# Designing an antibody Fv against a Kibdelosporangium helix-turn-helix domain-containing protein

Target sequence: MSPQNRPPDLRRNLGAKLRRMREAAHLRLEVAAPKLDKSRSALHRVETGETKANVHLVRSMMDLYDTYDPTLLDEVRKANQTSNPRNRTKPTA

Starting Fv, numbered sequentially along each chain: VH: EVQLVESGGGLVQPGGSLRLSCAASGFTISDYDISWVRQAPGKGLEWVASISGWTGTTDYADSVKGRFTISADTSKNTAYLQMNSLRAEDTAVYYCARHDELDGLSDLWGQGTLVTVSS VL: DIQMTQSPSSLSASVGDRVTITCRASQDIYSALAWYQQKPGKAPKLLIYSASSLQSGVPSRFSGSGSGTDFTLTISSLQPEDFATYYCQQYASTRFTFGQGTKVEIK

A model of the two together, with the target as the first chain:
């Protein structure tokens, strides 16, 4: 078991980063979500880490938010790839 | 019961500073976005600054960027607007407002606090 | 930033009149448009959100329409308590902007 970066913690940290990218683009969920083919609630759950972000969604986010971070897809893969039991904790930036 | 109360307004000379407070009761401010909106006497509404409760991200209108700083203290359930290098055109009633991003907006405003910048 | 142009800047009307106020955005804001009512010495009060959705507790004589760049607030039969200033606001951007306001006065 990894001592530090469980998948729920990684998802929450990824979610917060995705939200910061949207906020830096000055977009509210009401505008961003339809452009990403998501409801406001679905996009919100990705941003809180309650649901997984898939690689295709994150690529679309980088395009929509005009932010190109080559390490971001690796963060997505790490957040999605473990079978450990999960603790839900608020992410840190 | 659910409310925002602004305070800290007053008379200040040009170049001076004030700190406004926006005290929340009946809800937790870190669950929401908080904005400051101002209104000069006899004029319209102008957005000034916002802070995200979830991420801490801040943004500012160009007219105040570099001079004003929005912040929040969750232990006091209060948002702040630190206003430095004040100018006559900053004279206004300052409102704080709460927004729930999932709902698109909220109808919760304070009653405002007056800031007068005059020699 | 997104500029909001509101028209007219003022109007005079009688009780019972149909009043129409328009708001135009400098770019597509989809339906992320709110209408506020403000009376002297009071904070703004939300009337309409998402361009056409009526806020709870707001009388049904208020309605909103439009999407994209062109929006309308309508008061179907003006009442004495409706004499106020009205503002549109876009919230498509986190950098909110407001129209200049429309003052509705007693004729």
């Amino acid at each position: 078991m990894s001592p530090q970066n469980r998948p729920p913690d990684l998802r929450r940290n990824l979610g917060a980063k995705l939200r910061r990218m949207r906020e830096a683009a000055h977009l509210r969920l009401e505008v961003a979500a339809p452009k990403l083919d998501k409801s406001r609630s679905a996009l919100h759950r990705v941003e809180t880490g309650e649901t997984k972000a898939n690689v295709h969604l994150v690529r679309s986010m980088m395009d929509l938010y005009d932010t190109y971070d080559p390490t971001l897809l690796d963060e997505v893969r790490k957040a999605n790839q473990t079978s450990n039991p999960r603790n839900r904790t608020k992410p840190t930036a | 019961e659910v409310q925002l109360v602004e305070s800290g307004g007053g008379l200040v000379q040009p170049g001076g500073s004030l700190r406004l407070s926006c005290a929340a009761s009946g809800f937790t401010i870190s669950d929401y976005d908080i904005s400051w909106v101002r209104q000069a006497p006899g004029k319209g509404l102008e957005w000034v600054a916002s802070i995200s409760g979830w991420t801490g991200t801040t943004d500012y209108a160009d007219s105040v960027k570099g001079r004003f700083t929005i912040s929040a203290d969750t232990s006091k359930n209060t948002a702040y607007l630190q206003m430095n290098s004040l100018r006559a055109e900053d004279t206004a009633v300052y409102y704080c407002a709460r927004h729930d991003e999932l709902d698109g907006l909220s109808d919760l405003w304070g009653q405002g606090t007056l800031v007068t910048v005059s020699s | 930033d997104i500029q909001m142009t509101q028209s007219p800047s003022s109007l005079s009307a009688s009780v019972g009149d149909r009043v129409t106020i328009t708001c135009r955005a400098s770019q597509d804001i989809y339906s992320a448009l709110a209408w506020y009512q403000q009376k002297p010495g009071k904070a703004p009060k939300l009337l309409i959100y998402s361009a056409s959705s009526l806020q709870s507790g707001v009388p049904s004589r208020f309605s909103g329409s439009g999407s994209g760049t062109d929006f309308t607030l309508t008061i179907s039969s003006l009442q004495p308590e409706d004499f106020a200033t009205y503002y549109c606001q876009q919230y498509a951007s986190t950098r909110f902007t407001f129209g200049q306001g429309t003052k509705v006065e007693i004729k």

All structures and binding outcomes here are computed, so treat them as plausible estimates rather than measurements.

## Design 1

Problem: What does glutamine in place of heavy-chain Glu101, in CDR-H3, do to the starting Fv?

Solution: Predicted binding is reduced. The substitution removes a negative charge, but neither version has a reliable placement on the target, so contacts cannot explain the loss. The starting Fv remains the working design.

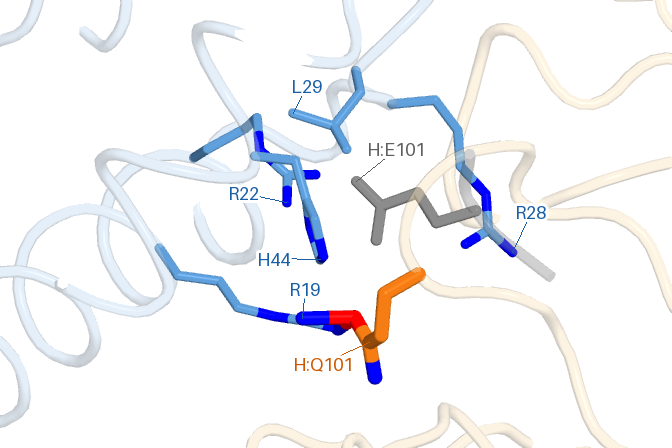
Glutamine in place of heavy-chain Glu101 is shown with target Arg19, Arg22 and Arg28, with the old side chain gray, the new one orange and target residues blue. These views use one predicted model apiece and draw its polar contacts as dashes; the text goes by what most predictions agree on, which may be fewer bonds.

## Design 2

Problem: How does the Fv fare with phenylalanine in place of heavy-chain Trp54 (CDR-H2) and glutamate in place of heavy-chain Gly104 (CDR-H3)?

Solution: Predicted binding is essentially unchanged. Even with a smaller ring and an added charge, the Fv's position stays uncertain. Neither substitution is kept.

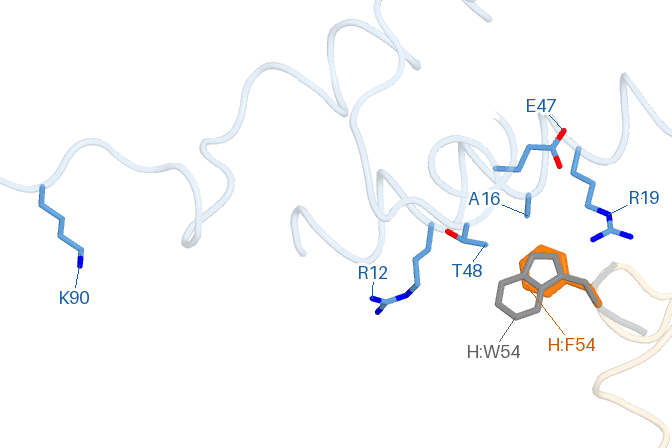
Phenylalanine in place of heavy-chain Trp54 is shown with target Ala16, Arg19, Glu47 and Thr48.

## Design 3

Problem: What if glutamate in place of heavy-chain Gly104 comes with isoleucine in place of light-chain Ser31, in CDR-L1?

Solution: This design is expected to be a stronger binder, and it takes up a well-defined position. Glu104 forms a salt bridge with target Arg40, although it also lies near the like charge of target Glu30. Ile31 rests its nonpolar side chain against that same Glu30. Neither substitution is tested alone, so the credit goes to the pair, and both enter the working design.

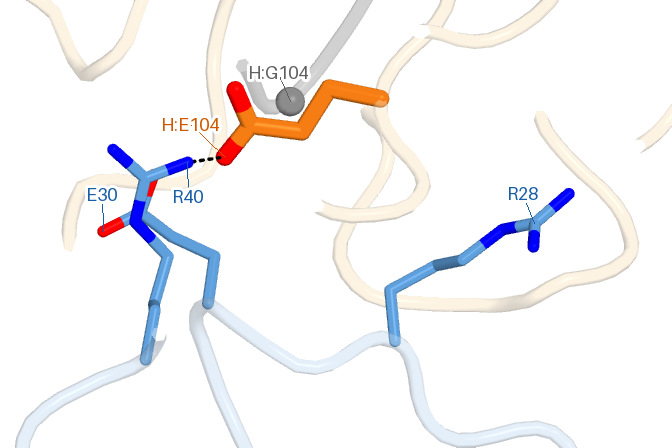
Glutamate in place of heavy-chain Gly104 is shown with target Arg28, Glu30 and Arg40.

## Design 4

Problem: What follows from valine in place of heavy-chain Ser52, in CDR-H2?

Solution: The Fv is predicted to bind much more weakly. Ser52 hydrogen-bonds to target Glu23, whereas the valine version has no dependable placement. A branched, nonpolar group may be a poor neighbour for that carboxylate. Serine stays.

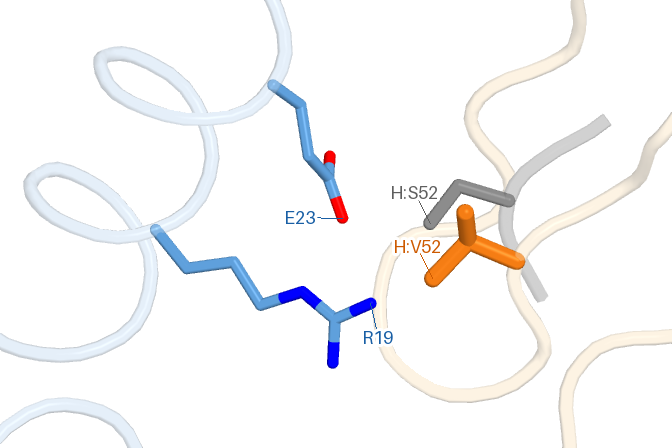
Valine in place of heavy-chain Ser52 is shown with target Arg19 and Glu23.

## Design 5

Problem: What is the effect of glutamate in place of both heavy-chain Ser52 and heavy-chain Asp103, in CDR-H3?

Solution: Predicted binding is greatly reduced. In the working design, Ser52 hydrogen-bonds to target Glu23 and Asp103 forms a salt bridge with target Arg19; after the substitutions, the pose is uncertain. Glu52 might repel Glu23, or the longer Glu103 might fit poorly. These possibilities cannot be separated, and both substitutions are dropped.

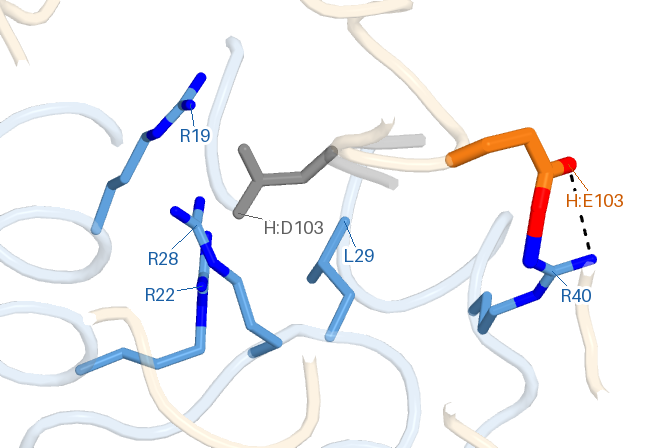
Glutamate in place of heavy-chain Asp103 is shown with target Arg19, Arg28 and Arg40.

## Design 6

Problem: What happens with glutamate in place of heavy-chain Asp33 (CDR-H1) and phenylalanine in place of heavy-chain Trp54?

Solution: The design is predicted to bind more tightly. Asp33 pairs with target Arg19 and Arg28 but sits close to target Glu23. The longer Glu33 keeps the Arg28 salt bridge, loses the one to Arg19 and escapes the like charge. Phe54 lies against target Arg19 and Thr48, giving up tryptophan's contact with target Ala16. Heavy-chain Ser52 also loses its hydrogen bond to Glu23.

Relief of charge repulsion may contribute, but neither substitution is isolated. Both join the working design.

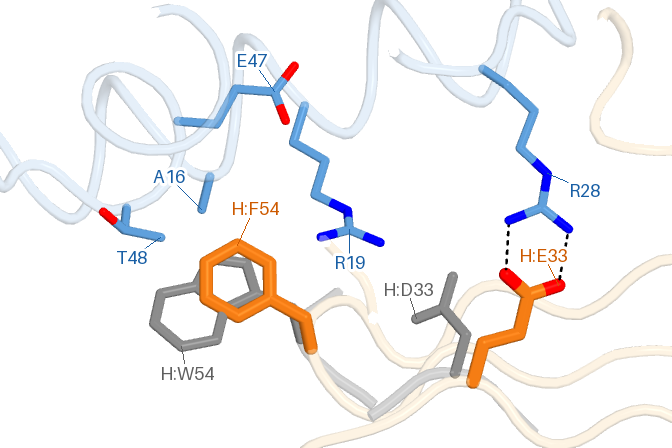
Glutamate in place of heavy-chain Asp33 and phenylalanine in place of heavy-chain Trp54 are shown with target Arg19, Arg28 and Thr48.

## Design 7

Problem: What does threonine in place of heavy-chain Ser52 do?

Solution: It scores about level with the working design. Ser52 now only grazes target Arg19 and Glu23, and Thr52 restores a hydrogen bond to Glu23 without evident benefit. Threonine resembles valine in shape, so this position may favor a small polar side chain more than that particular bond. Serine is retained.

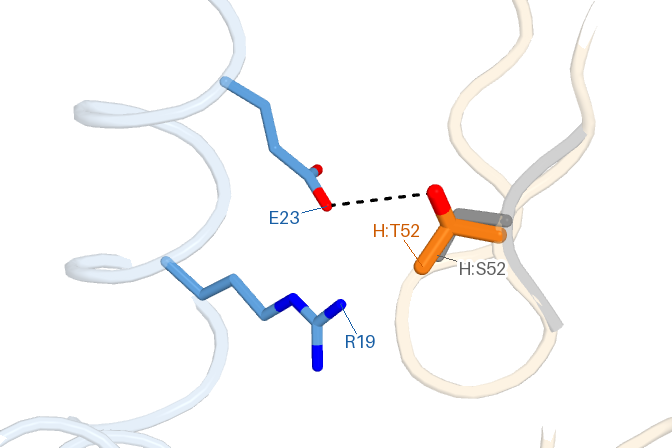
Threonine in place of heavy-chain Ser52 is shown with target Arg19 and Glu23.

## Design 8

Problem: How does threonine in place of light-chain Phe96, in CDR-L3, affect the design?

Solution: A much weaker binder is expected. Phe96 merely brushes target Arg28, yet with threonine the Fv can no longer be placed reliably. So faint a contact does not explain the loss; the ring may instead support the surrounding loops. Phenylalanine stays.

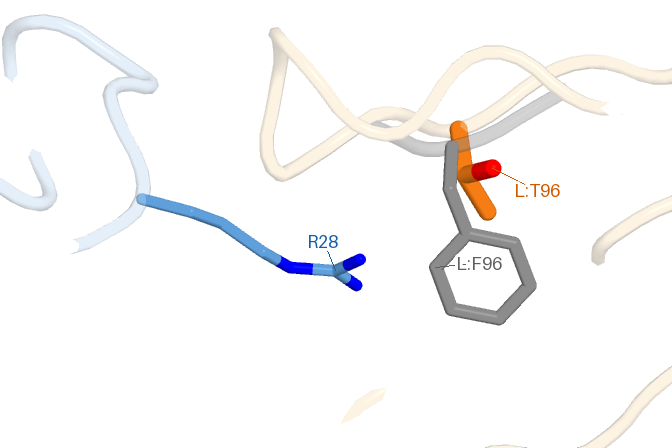
Threonine in place of light-chain Phe96 is shown with target Arg28.

## Design 9

Problem: And what about tryptophan in place of light-chain Phe96?

Solution: This design also scores far below the working design. The light touch on target Arg28 again gives way to an uncertain pose. Since both a smaller polar residue and a larger aromatic one are disfavored, the space probably fits phenylalanine closely. The substitution is discarded.

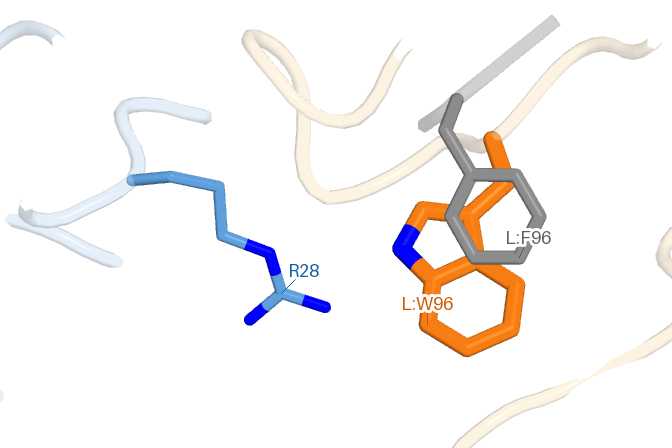
Tryptophan in place of light-chain Phe96 is shown with target Arg28.

## Design 10

Problem: What comes of proline in place of light-chain Ile31?

Solution: The Fv is predicted to bind more weakly. Both residues lie against target Glu30, and the differences appear elsewhere. Light-chain Tyr30 leaves target Pro34, light-chain Ser93 loses its hydrogen bond to the backbone of target His26, and heavy-chain Phe54 leaves target Thr48, although heavy-chain Ser52 regains its bond to target Glu23. Proline's constrained backbone may reshape CDR-L1 and shift the whole Fv. Isoleucine is kept.

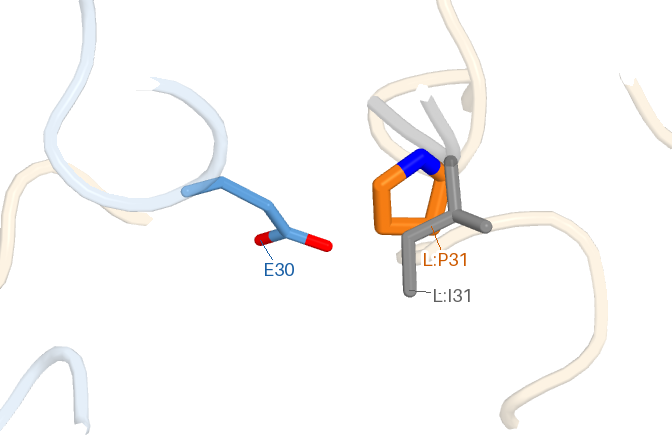
Proline in place of light-chain Ile31 is shown with target Glu30.

## Design 11

Problem: What changes with arginine in place of light-chain Tyr30, in CDR-L1?

Solution: Predicted binding is reduced. Arginine keeps tyrosine's contact with target Pro34 and adds a hydrogen bond to the backbone of target Glu30. However, light-chain Ser50 and Tyr91 lose their hydrogen bonds to Glu30, as does light-chain Thr94 to target His26. An aromatic ring against proline may seat the light chain better than a flexible, charged side chain. Tyrosine remains.

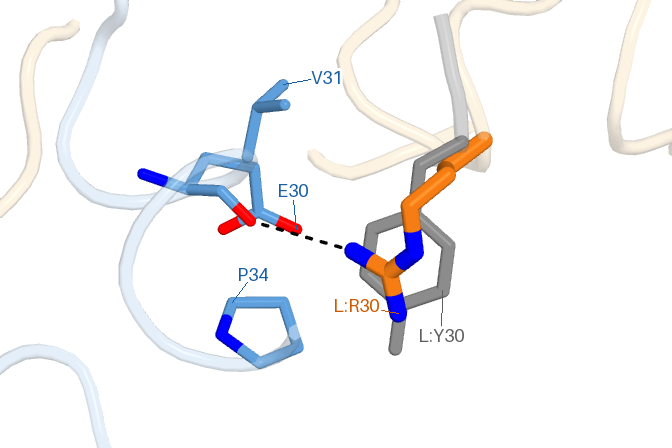
Arginine in place of light-chain Tyr30 is shown with target Glu30, Val31 and Pro34.

## Design 12

Problem: What is the result of leucine in place of heavy-chain Ser106, in CDR-H3?

Solution: Predicted binding is greatly improved. Neither residue makes lasting contact with the target, but the arrangement around target Arg19 changes. Heavy-chain Glu33 and Asp103 gain salt bridges to it, Asp103 also presses against it, and heavy-chain Glu101 lets go. Leucine plausibly acts within the Fv, steadying CDR-H3 so that its acidic groups are better presented. This becomes the working design.

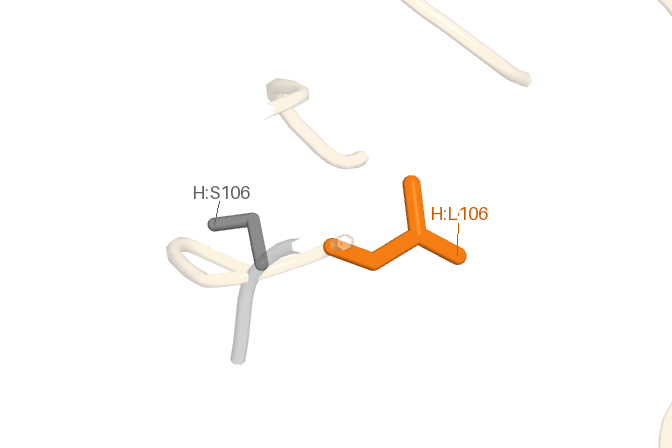
Leucine in place of heavy-chain Ser106 is shown, with no target residue near enough to draw.

## Design 13

Problem: How does the design respond to aspartate in place of heavy-chain Glu33 and tyrosine in place of heavy-chain Phe54?

Solution: It is expected to be a weaker binder. Asp33 keeps the salt bridges to target Arg19 and Arg28 but brings back the like charge near target Glu23. Phe54 by now rests on target Ala16, Arg19, Glu47 and Thr48. Tyr54 keeps Ala16 and Thr48, trading the other packing for hydrogen bonds to the backbone of target Arg12 and Glu47. Light-chain Phe96 settles against Arg28, while heavy-chain Thr55 stops packing against Glu23.

Repulsion, lost packing or both could be responsible. Neither substitution is carried forward.

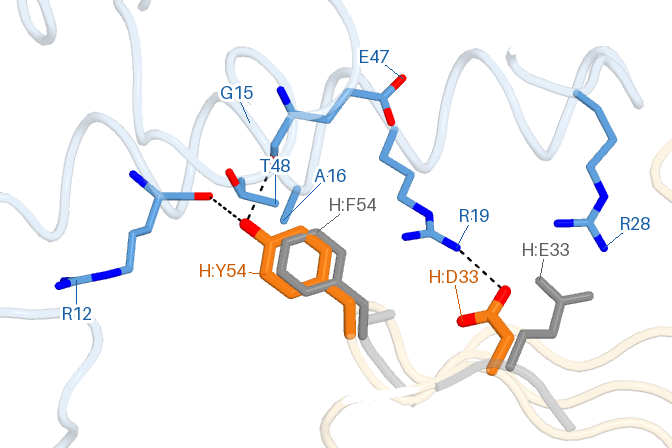
Aspartate in place of heavy-chain Glu33 and tyrosine in place of heavy-chain Phe54 are shown with target Arg12, Arg19, Arg28 and Glu47.

## Design 14

Problem: What happens with valine in place of light-chain Tyr30 and leucine in place of light-chain Thr94, in CDR-L3?

Solution: The design is predicted to bind far more weakly. The shorter Val30 loses tyrosine's contact with target Pro34. Leu94 preserves the backbone pairing with target His26 and the packing against His26 and target Arg28. It also reaches target Glu23 and bonds to Arg28 through its backbone, but lacks the hydroxyl with which threonine bonds to His26. Either loss could matter, and both substitutions are rejected.

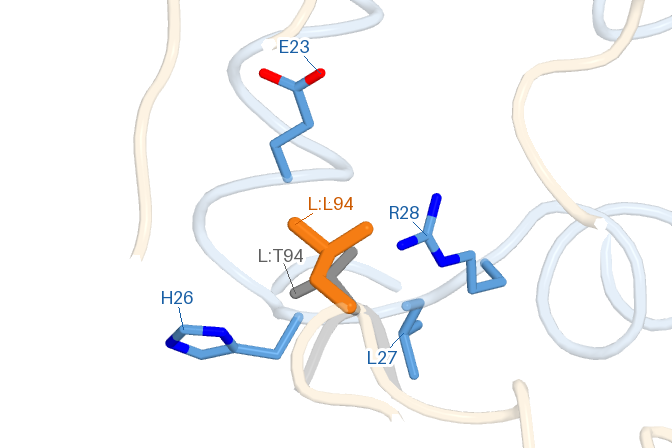
Leucine in place of light-chain Thr94 is shown with target Glu23, His26 and Arg28.

## Design 15

Problem: What is the effect of glycine in place of heavy-chain Phe54 and aspartate in place of heavy-chain Glu104?

Solution: This design scores below the working design. Glycine gives up all of the ring's contacts. Like glutamate, Asp104 pairs with target Arg40, touches target Leu29, hydrogen-bonds to the backbone of Leu29 and Glu30, and sits near Glu30's charge, but it no longer lies against target Arg28. Heavy-chain Ser52 gains a hydrogen bond to target Arg19. The missing ring seems the larger change, though its effect is not isolated. Neither substitution is kept.

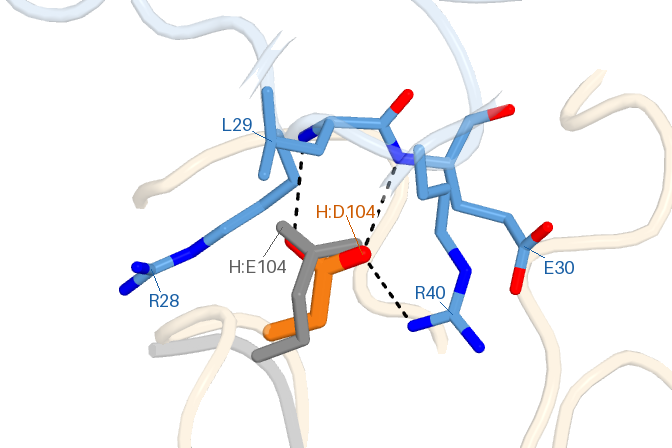
Aspartate in place of heavy-chain Glu104 is shown with target Arg28, Leu29, Glu30 and Arg40.

## The final design and what the target favors

Design 12 is the best overall and is predicted to bind far more tightly than the starting Fv. It carries heavy-chain Glu33, Phe54, Glu104 and Leu106, and light-chain Ile31.

Final sequence: VH: EVQLVESGGGLVQPGGSLRLSCAASGFTISDYEISWVRQAPGKGLEWVASISGFTGTTDYADSVKGRFTISADTSKNTAYLQMNSLRAEDTAVYYCARHDELDELLDLWGQGTLVTVSS VL: DIQMTQSPSSLSASVGDRVTITCRASQDIYIALAWYQQKPGKAPKLLIYSASSLQSGVPSRFSGSGSGTDFTLTISSLQPEDFATYYCQQYASTRFTFGQGTKVEIK

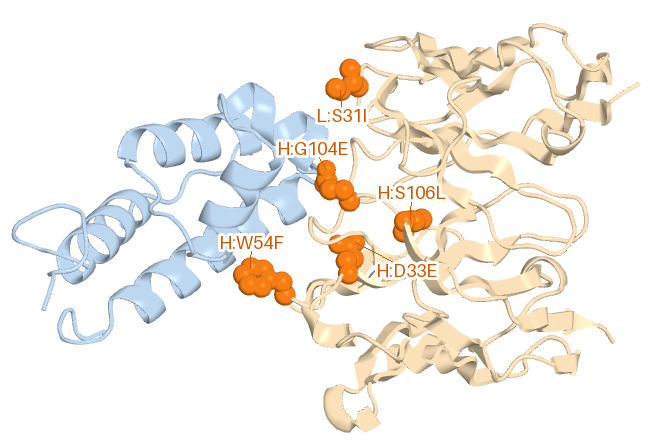
The final complex is shown with the target pale blue, the binder pale orange and side chains that differ from the start as orange spheres.

The predictions favor acidic side chains facing the target's arginines: heavy-chain Glu33 for Arg19 and Arg28, Asp103 for Arg19, and Glu104 for Arg40. The target's glutamates are met by hydroxyls, from heavy-chain Thr55 and Thr57 at Glu23 and from light-chain Ser50 and Tyr91 at Glu30. Light-chain residues 92 to 94 hydrogen-bond with target His26 and Arg28, largely through backbone atoms.

Around these polar contacts, the favored designs place aromatic rings at heavy-chain 54, by target Ala16 and Thr48, and light-chain 30, by target Pro34. Light-chain Ile31 covers target Glu30, and heavy-chain Leu102 meets target Arg40 and His44. Heavy-chain Leu106 and light-chain Phe96 appear to provide support from within.

The predictions argue against valine at heavy-chain 52, proline at light-chain 31, arginine at light-chain 30, and threonine or tryptophan at light-chain 96. More tentatively, they disfavor crowding target Glu23 with negative charge, removing the rings at the interface, or accepting a new hydrogen bond at the cost of established contacts.